User: What is the target, and where does the antibody sit on it? These are the starting sequences.

Target: MAPKGPSRHGAPFAVNRWGCPPSKFPWTYSAKETCYLLKGKVKVYPEGSADEYVEIKAGDFVVFPKGMSCTWDVSETVDKHYNFE

Antibody Fv: VH: DVQLQESGPSLVKPSQTLSLTCSVTGDSITSGFWSWIRKFPGNRLEYMGYVAYGANPHYNPSLKSRISITRDTSKNQYYLDLNSVTTEDTATYYCANKFGTYWGQGTLVTVSA VL: DIVLTQSPATLSVTPGNSVSLSCRASQSVSNLLHWYQQKSHESPRLLIKYATTLESGIPSRFRGRGRGTRFRLSINSVETEDFGMYFCQQGYSFPYTFGGGTKLEIK

Predicted starting complex, target first:
């Protein structure tokens, strides 16, 4: 089941949160991830692409398929909610 | 006050598997990035690889298929396995978070017949 | 892999004097260049992150400069506790790499 948008109003307990400072790192998704970016800016380069990317910034909602390999290029400290399937 | 501590054997014979544990206290290994780094005699440092929750591990290609980094979230530990070691794998092994703010004390592993 | 070349290999200094250490990258690493200190029998200690940002708890006599391919670490008025090894590390392209180090020793 695909996760919906941010669950702020339905989460009375801690939600899945993740963040990191500016950095560049490879990432291979071990599960489908739904992501809502609260803060920051990142360019996500799919594997094998040097100049094609999706830019994600505060307020964006993104779904990453299981098994996707990419490079995250974080230019502003990110803070995100996420959910796995 | 995040602390990392390496444990495992100090002597391994050639062709065996080097296996180390990093125990983490003060933070959950499901948050952030957790790395293995080694320092050879002569002060050369090598970044071996890392794990992060939600991602497959990423390894230095110089180690090819010899390396495995795994974790046990219930014990808050992550592990290094390095297969088919030779004397050239003699080094001090460190666990560290990716951003280098926390390091273990380091453990010297000698590979010798 | 991105090669980081540190110079000089050894730097002898009298306490109270100032020094500057060099790190050159084989290709641009933007500002994703970090500096570590390692004393005998200790783990590396992060000094400077993102080329210029002083890590919390590090004395202000340490200063980082540079961007791209050329970086320097300066220590104003070296103290006896500063002697040891200094490494640069790039976080721009995996696998991340370290420089060969500069040994700072008493003259």
């Amino acid at each position: 089941m695909a996760p919906k948008g941010p669950s702020r109003h339905g989460a009375p307990f801690a939600v899945n949160r993740w963040g990191c400072p500016p950095s560049k790192f490879p990432w291979t998704y071990s599960a489908k991830e739904t992501c809502y970016l609260l803060k920051g800016k990142v360019k996500v380069y799919p594997e094998g692409s040097a100049d094609e990317y999706v830019e994600i910034k505060a307020g964006d909602f993104v779904v990453f398929p299981k098994g996707m390999s990419c490079t995250w290029d974080v230019s502003e400290t990110v803070d995100k909610h996420y959910n796995f399937e | 006050d995040v602390q990392l501590q390496e444990s495992g054997p100090s002597l391994v014979k050639p062709s065996q598997t080097l296996s180390l544990t990093c125990s983490v206290t003060g933070d959950s290994i499901t948050s952030g990035f957790w790395s293995w780094i080694r320092k050879f005699p002569g002060n050369r440092l090598e970044y071996m690889g890392y794990v992060a929750y939600g991602a497959n591990p990423h390894y230095n290609p110089s180690l090819k298929s010899r390396i495995s980094i795994t974790r046990d979230t219930s014990k808050n530990q992550y592990y290094l396995d390095l297969n088919s070691v030779t004397t050239e794998d003699t080094a001090t092994y460190y666990c560290a978070n990716k951003f280098g703010t926390y390091w273990g004390q380091g453990t010297l592993v000698t590979v010798s017949a | 892999d991105i090669v980081l070349t540190q110079s000089p290999a050894t730097l002898s200094v009298t306490p109270g004097n100032s020094v500057s250490l060099s790190c050159r990258a084989s290709q641009s690493v933007s500002n994703l260049l970090h500096w570590y200190q390692q004393k005998s029998h200790e783990s590396p200690r992060l000094l400077i992150k993102y080329a210029t940002t002083l890590e919390s708890g590090i004395p202000s006599r340490f200063r980082g400069r540079g961007r791209g391919t050329r970086f320097r670490l300066s220590i104003n008025s070296v103290e006896t506790e500063d002697f040891g090894m200094y490494f640069c590390q790039q976080g721009y392209s995996f696998p991340y790499t370290f420089g060969g180090g500069t040994k700072l020793e008493i003259k």

Expert: The target is an (S)-ureidoglycine aminohydrolase cupin domain-containing protein from flowering plants (Mesangiospermae), possibly a single domain of it. The site consists mostly of strands, with aromatic Trp18, Phe25 and Trp27, charged Lys24, and a loop carrying Pro21 and Pro22. All structures and binding effects here are inferred by computation, not observed. Numbering is sequential along each chain, rather than by an antibody scheme.

User: Each round alters the best design so far, the template. What happens in round one, with heavy p.Phe33Leu and light p.Tyr96Asn?

Expert: Predicted affinity decreases sharply. In the template, heavy Phe33 in CDR-H1 rests against target Trp18, Phe25 and Trp27, while light Tyr96 in CDR-L3 hydrogen-bonds to the target's Lys24 backbone. Smaller side chains may fall short of these partners, but the variant cannot be placed reliably, so its contacts are unknown.

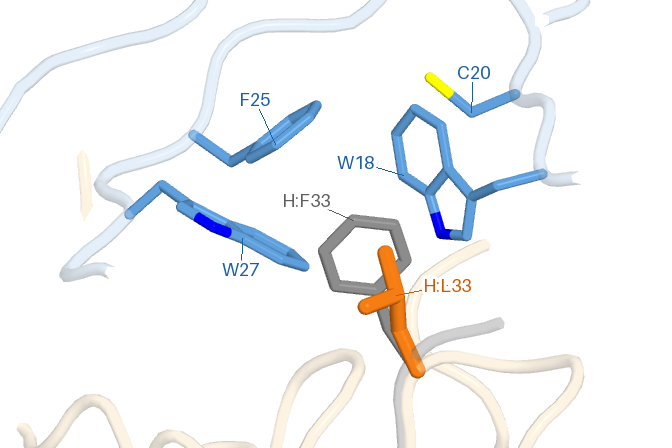
Heavy p.Phe33Leu overlaid on the template pose, with the old side chain gray, the new orange, and target Trp18, Phe25 and Trp27 blue. The close-ups each come from a single predicted structure, whose polar contacts are dashed; the text goes by what most predictions agree on, which may be fewer bonds.

User: What about light p.Leu32Glu with light p.Tyr92Trp?

Expert: This is expected to be a weaker binder. Light Leu32 in CDR-L1 touches target Ser23, and light Tyr92 in CDR-L3 lies against target Lys24. Added charge or bulk may fit poorly, though there is no dependable structure to check.

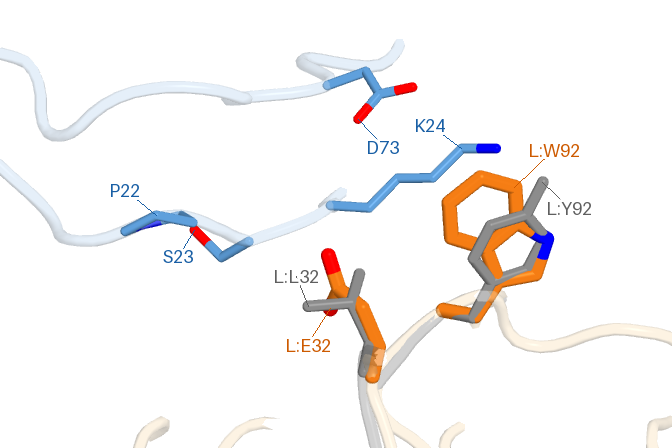
Light p.Leu32Glu and p.Tyr92Trp on the template pose, near target Ser23 and Lys24.

User: And heavy p.Tyr50Thr with heavy p.Ala55Met?

Expert: The pair is predicted to diminish binding greatly. In CDR-H2, heavy Tyr50 covers target Pro26 and hydrogen-bonds to its backbone, while heavy Ala55 meets target Trp27. The new arrangement is uncertain, but threonine is probably too short for tyrosine's job, and methionine may crowd its neighbours.

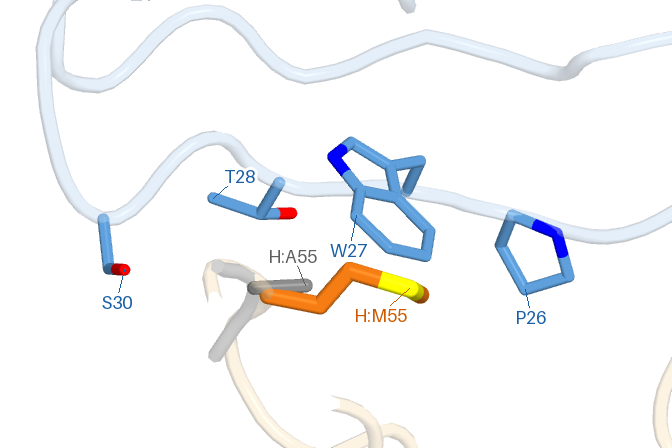
Heavy p.Ala55Met on the template pose, beside target Trp27 and Thr28.

User: How do heavy p.Asn56Asp and light p.Tyr50Leu fare?

Expert: Predicted affinity decreases steeply, and no clear placement emerges. Heavy Asn56 in CDR-H2 pairs backbone to backbone with target Thr28. Light Tyr50 in CDR-L2 leans on target Pro22 and hydrogen-bonds to its backbone. Leucine cannot supply that bond, although the aspartate's charge could also contribute.

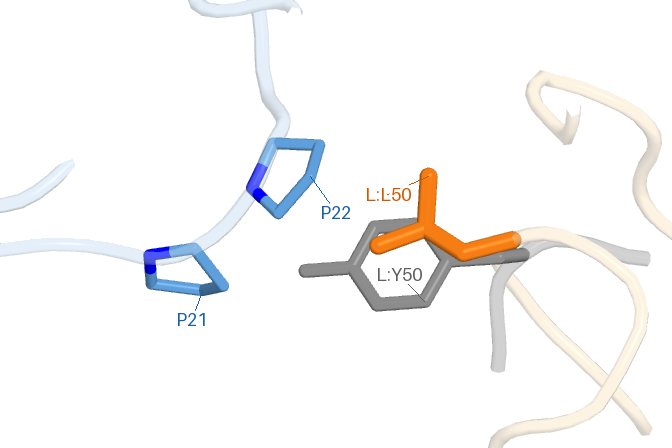
Light p.Tyr50Leu beside target Pro21 and Pro22.

User: What follows from heavy p.Asn56Ser and light p.Tyr92Asp?

Expert: The variant is expected to be a much weaker binder, so the starting design remains the template. Both side chains shrink, perhaps losing packing against target Thr28 and Lys24 respectively. Without a trustworthy model of the complex, that is conjecture.

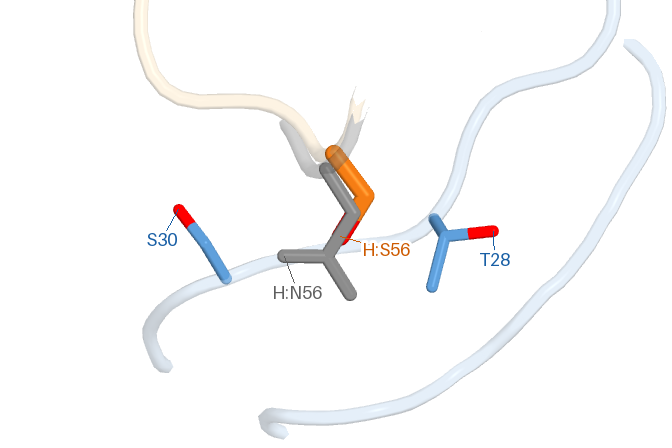
Heavy p.Asn56Ser on the template pose, near target Thr28 and Ser30.

User: What about heavy p.Phe33Met with heavy p.Lys98Asn?

Expert: Predicted affinity increases, and both changes enter the template. Flexible, hydrophobic heavy Met33 keeps the contacts with target Trp18, Phe25 and Trp27. In CDR-H3, heavy Lys98 touches target Phe25, whereas Asn98 has no lasting partner. The backbones of heavy Thr30, Gly32 and Ala55 gain hydrogen bonds to target Tyr82, Trp18 and Ser30 respectively. The loops may be settling more snugly, though neither change can be credited alone.

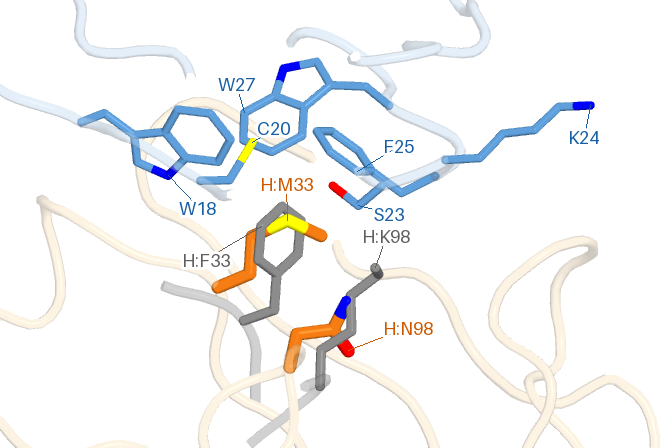
Heavy p.Phe33Met and p.Lys98Asn with target Trp18, Phe25 and Trp27.

User: And heavy p.Gly32Ser with light p.Gly91Asp?

Expert: These are predicted to diminish binding severely. The backbone of heavy Gly32 in CDR-H1 bonds to target Trp18, and light Gly91 in CDR-L3 only grazes target Lys24. Room for side chains may be limited, but the variant's position is unresolved.

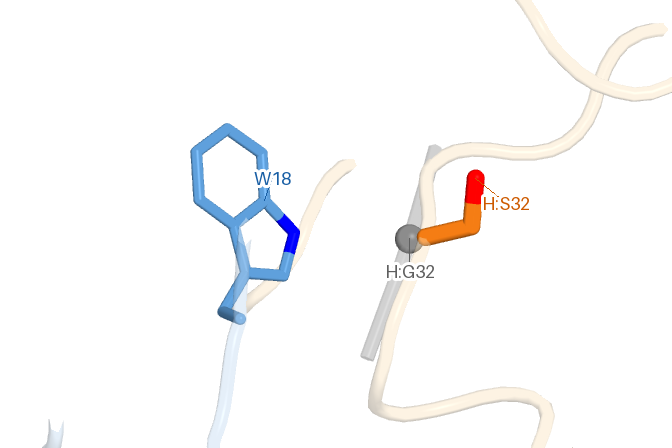
Heavy p.Gly32Ser on the template pose, next to target Trp18.

User: What do heavy p.Gly54Gln and light p.Leu32Phe do?

Expert: Predicted affinity decreases greatly, leaving no credible binding geometry. Heavy Gly54 in CDR-H2 hydrogen-bonds through its backbone to target Ser30, a close approach that glutamine might obstruct. Light Leu32 now just brushes target Lys24, and the phenylalanine's effect cannot be separated out.

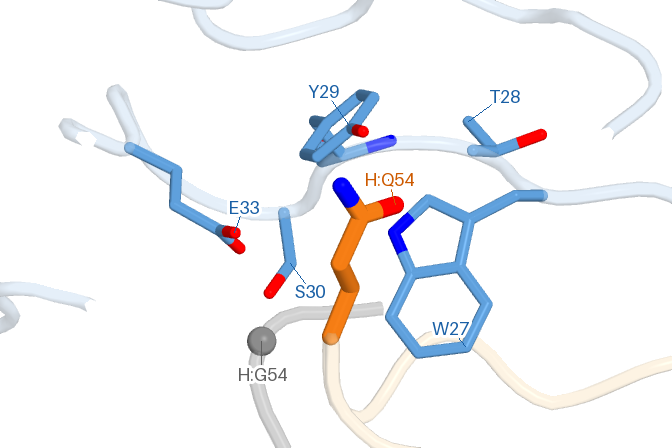
Heavy p.Gly54Gln on the template pose, near target Trp27, Ser30 and Glu33.

User: How about heavy p.Gly32Asn and light p.Gly91Ser?

Expert: A far weaker binder is expected, with no reliable fit to inspect. The glycines near target Trp18 and Lys24 again acquire side chains together, so crowding or altered loop shape at either could be responsible.

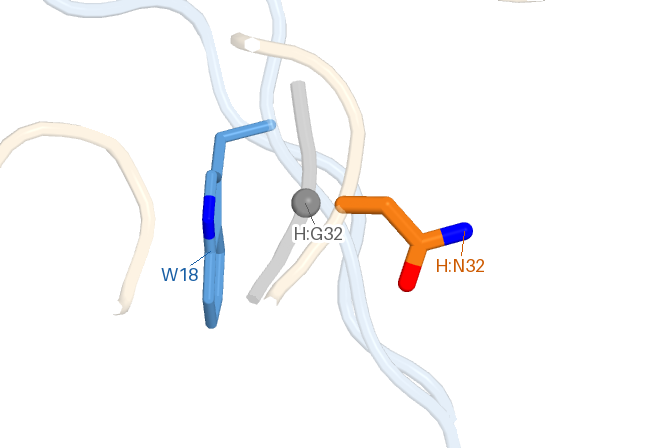
Heavy p.Gly32Asn on the template pose, beside target Trp18.

User: And light p.Tyr50Leu with light p.Tyr92Gln?

Expert: This round is predicted to diminish binding markedly, and its contacts are undetermined. Light Tyr92 hardly reaches target Lys24 in this template, whereas light Tyr50 holds target Pro22 by packing and a hydrogen bond. Two setbacks with the same leucine cast suspicion on it without isolating it.

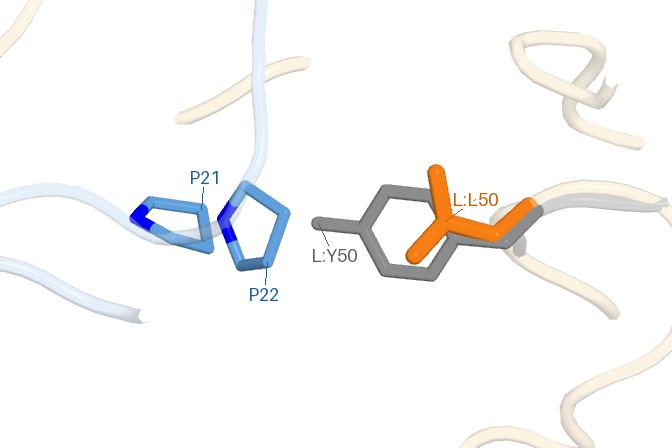
Light p.Tyr50Leu on the template pose, by target Pro21 and Pro22.

User: What comes of heavy p.Gly32Asn with light p.Tyr92Asp?

Expert: Together they are predicted to boost binding, and both are carried forward. Light Asp92 turns a marginal contact into a salt bridge with positively charged target Lys24. Heavy Asn32 loses glycine's bond to target Trp18 and merely skims it, and the bonds from heavy Thr30 and Ala55 disappear. However, heavy Tyr53 gains packing against target Trp18 and Trp27 and a hydrogen bond to target Glu33. Each change appears in an earlier losing pair, so partners and background evidently matter.

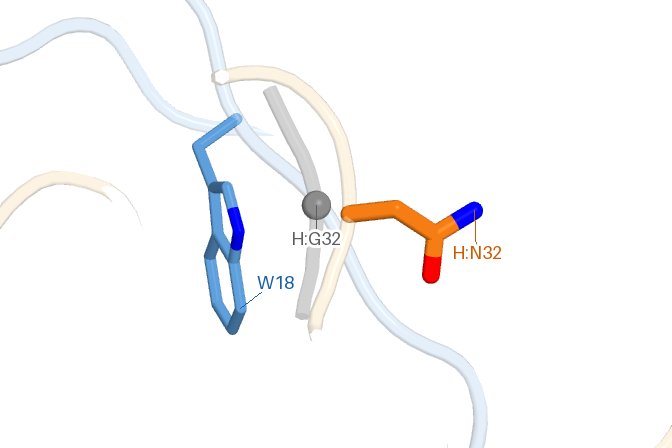
Heavy p.Gly32Asn next to target Trp18.

User: What about heavy p.Asn32Gly with heavy p.Asn56Ser?

Expert: Predicted affinity decreases, so the template stands. Heavy Gly32 recovers its bond to target Trp18. Heavy Ser56 keeps the contacts with target Thr28 but lacks asparagine's packing against target Ser30. Heavy Tyr53 also loses its newly gained contacts, which may outweigh the recovered bond.

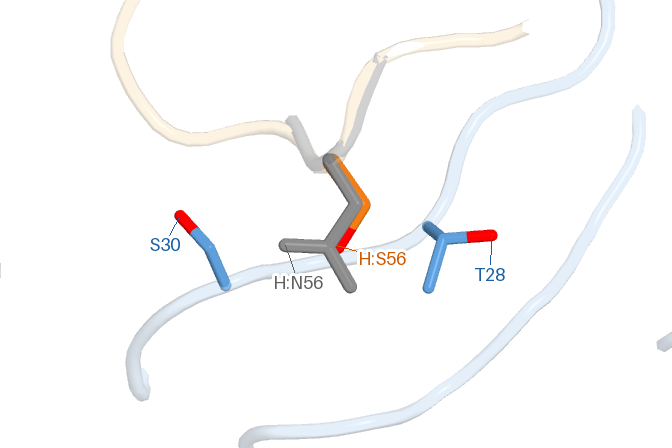
Heavy p.Asn56Ser with target Thr28 and Ser30.

User: How do heavy p.Gly54Ser and light p.Tyr50Phe compare?

Expert: The result is expected to be a much weaker binder. Phenylalanine lacks the hydroxyl that presumably bonds to the target's Pro22 backbone, and even serine might disturb the heavy loop beside target Ser30. No firm placement is available to distinguish these explanations.

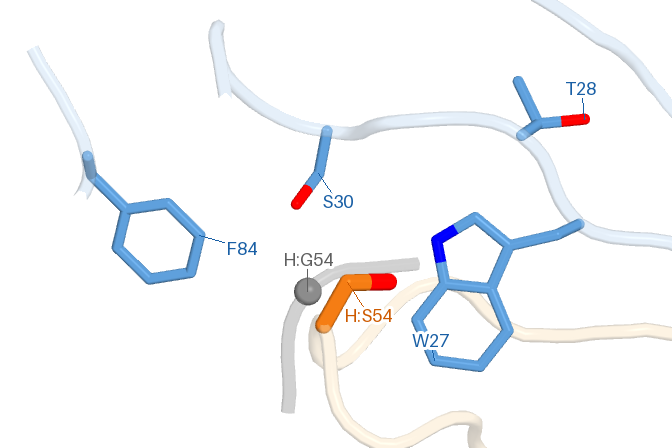
Heavy p.Gly54Ser on the template pose, near target Trp27 and Ser30.

User: And heavy p.Ala55Gly, light p.Leu32Met and light p.Tyr96Thr?

Expert: Predicted affinity decreases drastically, with no settled orientation. In the template, heavy Ala55 touches target Trp27, light Leu32 lies against target Lys24, and light Tyr96 bonds to that lysine's backbone. Threonine probably cannot reach as far, though the other changes may share the blame.

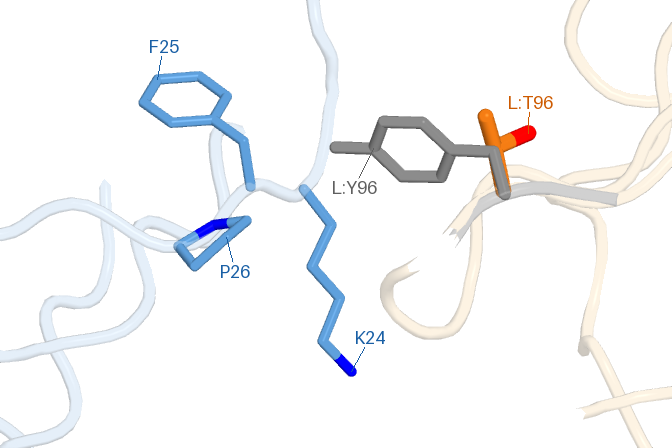
Light p.Tyr96Thr on the template pose, by target Lys24, Phe25 and Pro26.

User: What happens with heavy p.Asn32Gly, heavy p.Pro57Thr and light p.Leu32Tyr?

Expert: This is expected to be a stronger binder and becomes the template. Light Tyr32 keeps the contact with target Lys24 and extends to target Asp73, adding packing and a hydrogen bond. Heavy Gly32 bonds through its backbone to target Trp18 and, along with heavy Ser31, to the target's Gly19 backbone.

Heavy position 57 makes no persistent contact before or after, but removing proline may let CDR-H2 rearrange. Heavy Asn56 takes over from Ala55 against target Trp27 and swaps its backbone pairing with target Thr28 for another bond to that backbone. Heavy Gly54 loses its pairing with the target's Ser30 backbone while still bonding to that residue. Each change's share of the gain is unknown.

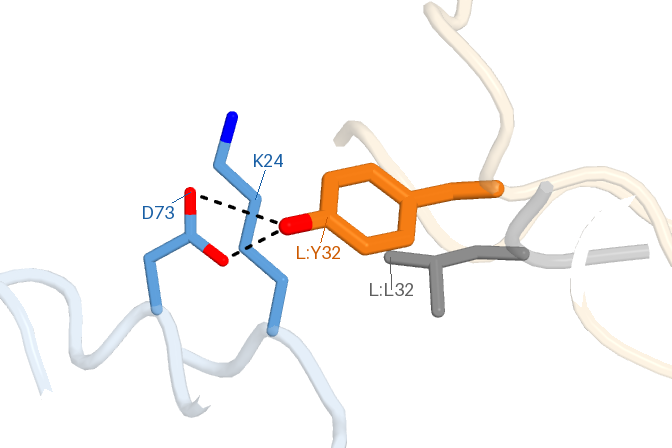
Light p.Leu32Tyr with target Lys24 and Asp73.

User: What about heavy p.Tyr50Met, light p.Tyr32Glu and light p.Tyr96Glu?

Expert: They are predicted to diminish binding heavily and are not kept. The tyrosines hydrogen-bond to the target at the Pro26 backbone, Asp73 and the Lys24 backbone respectively. Their rings and hydroxyls are removed, and light Glu32 might repel target Asp73, though the modelled complex is too uncertain to confirm this.

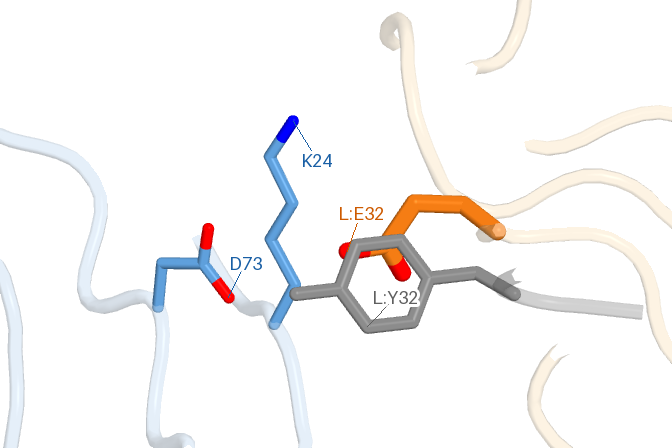
Light p.Tyr32Glu near target Lys24 and Asp73.

User: Which design is best overall?

Expert: The template from round fifteen, which is expected to be a far stronger binder than the start and has a confidently modelled interface. It carries heavy p.Phe33Met, p.Pro57Thr and p.Lys98Asn, plus light p.Leu32Tyr and p.Tyr92Asp.

Its sequences: VH: DVQLQESGPSLVKPSQTLSLTCSVTGDSITSGMWSWIRKFPGNRLEYMGYVAYGANTHYNPSLKSRISITRDTSKNQYYLDLNSVTTEDTATYYCANNFGTYWGQGTLVTVSA VL: DIVLTQSPATLSVTPGNSVSLSCRASQSVSNYLHWYQQKSHESPRLLIKYATTLESGIPSRFRGRGRGTRFRLSINSVETEDFGMYFCQQGDSFPYTFGGGTKLEIK

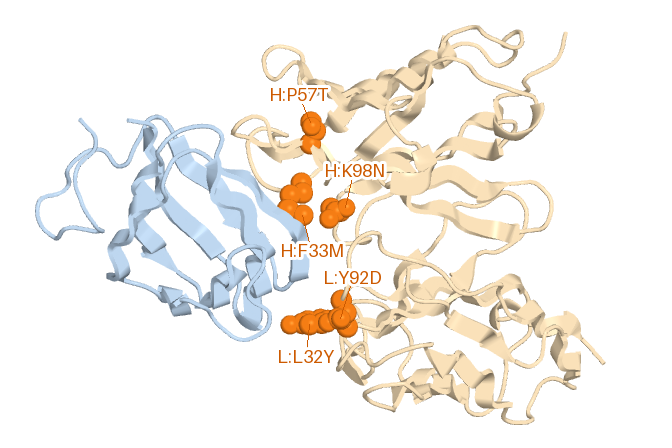
The whole final complex, with the target pale blue, the binder pale orange and side chains that differ from the start as orange spheres.

User: What does this target want from a binder?

Expert: The predictions favor hydrophobic cover for the target's aromatic patch: heavy Met33 against Trp18, Phe25 and Trp27, with heavy Tyr53 meeting both tryptophans and bonding to target Glu33 and Lys80. They favor rings over the target's prolines, with heavy Phe99 on Pro21, light Tyr50 on Pro22, and heavy Tyr50, heavy His58 and light Phe94 on Pro26. Around target Lys24, they favor an acid at light 92, a tyrosine at light 96 for the backbone, and a tyrosine at light 32 that reaches target Asp73.

Close backbone approaches suit glycine at heavy 54 and heavy 32, although the latter also accommodates asparagine, and heavy 56 fares best as asparagine. The predictions argue against replacing Tyr50 in either chain or light Tyr96, adding side chains at heavy 54 or light 91, and putting glutamate at light 32. Every round combines changes, so these preferences are inferences that may shift with the surrounding sequence.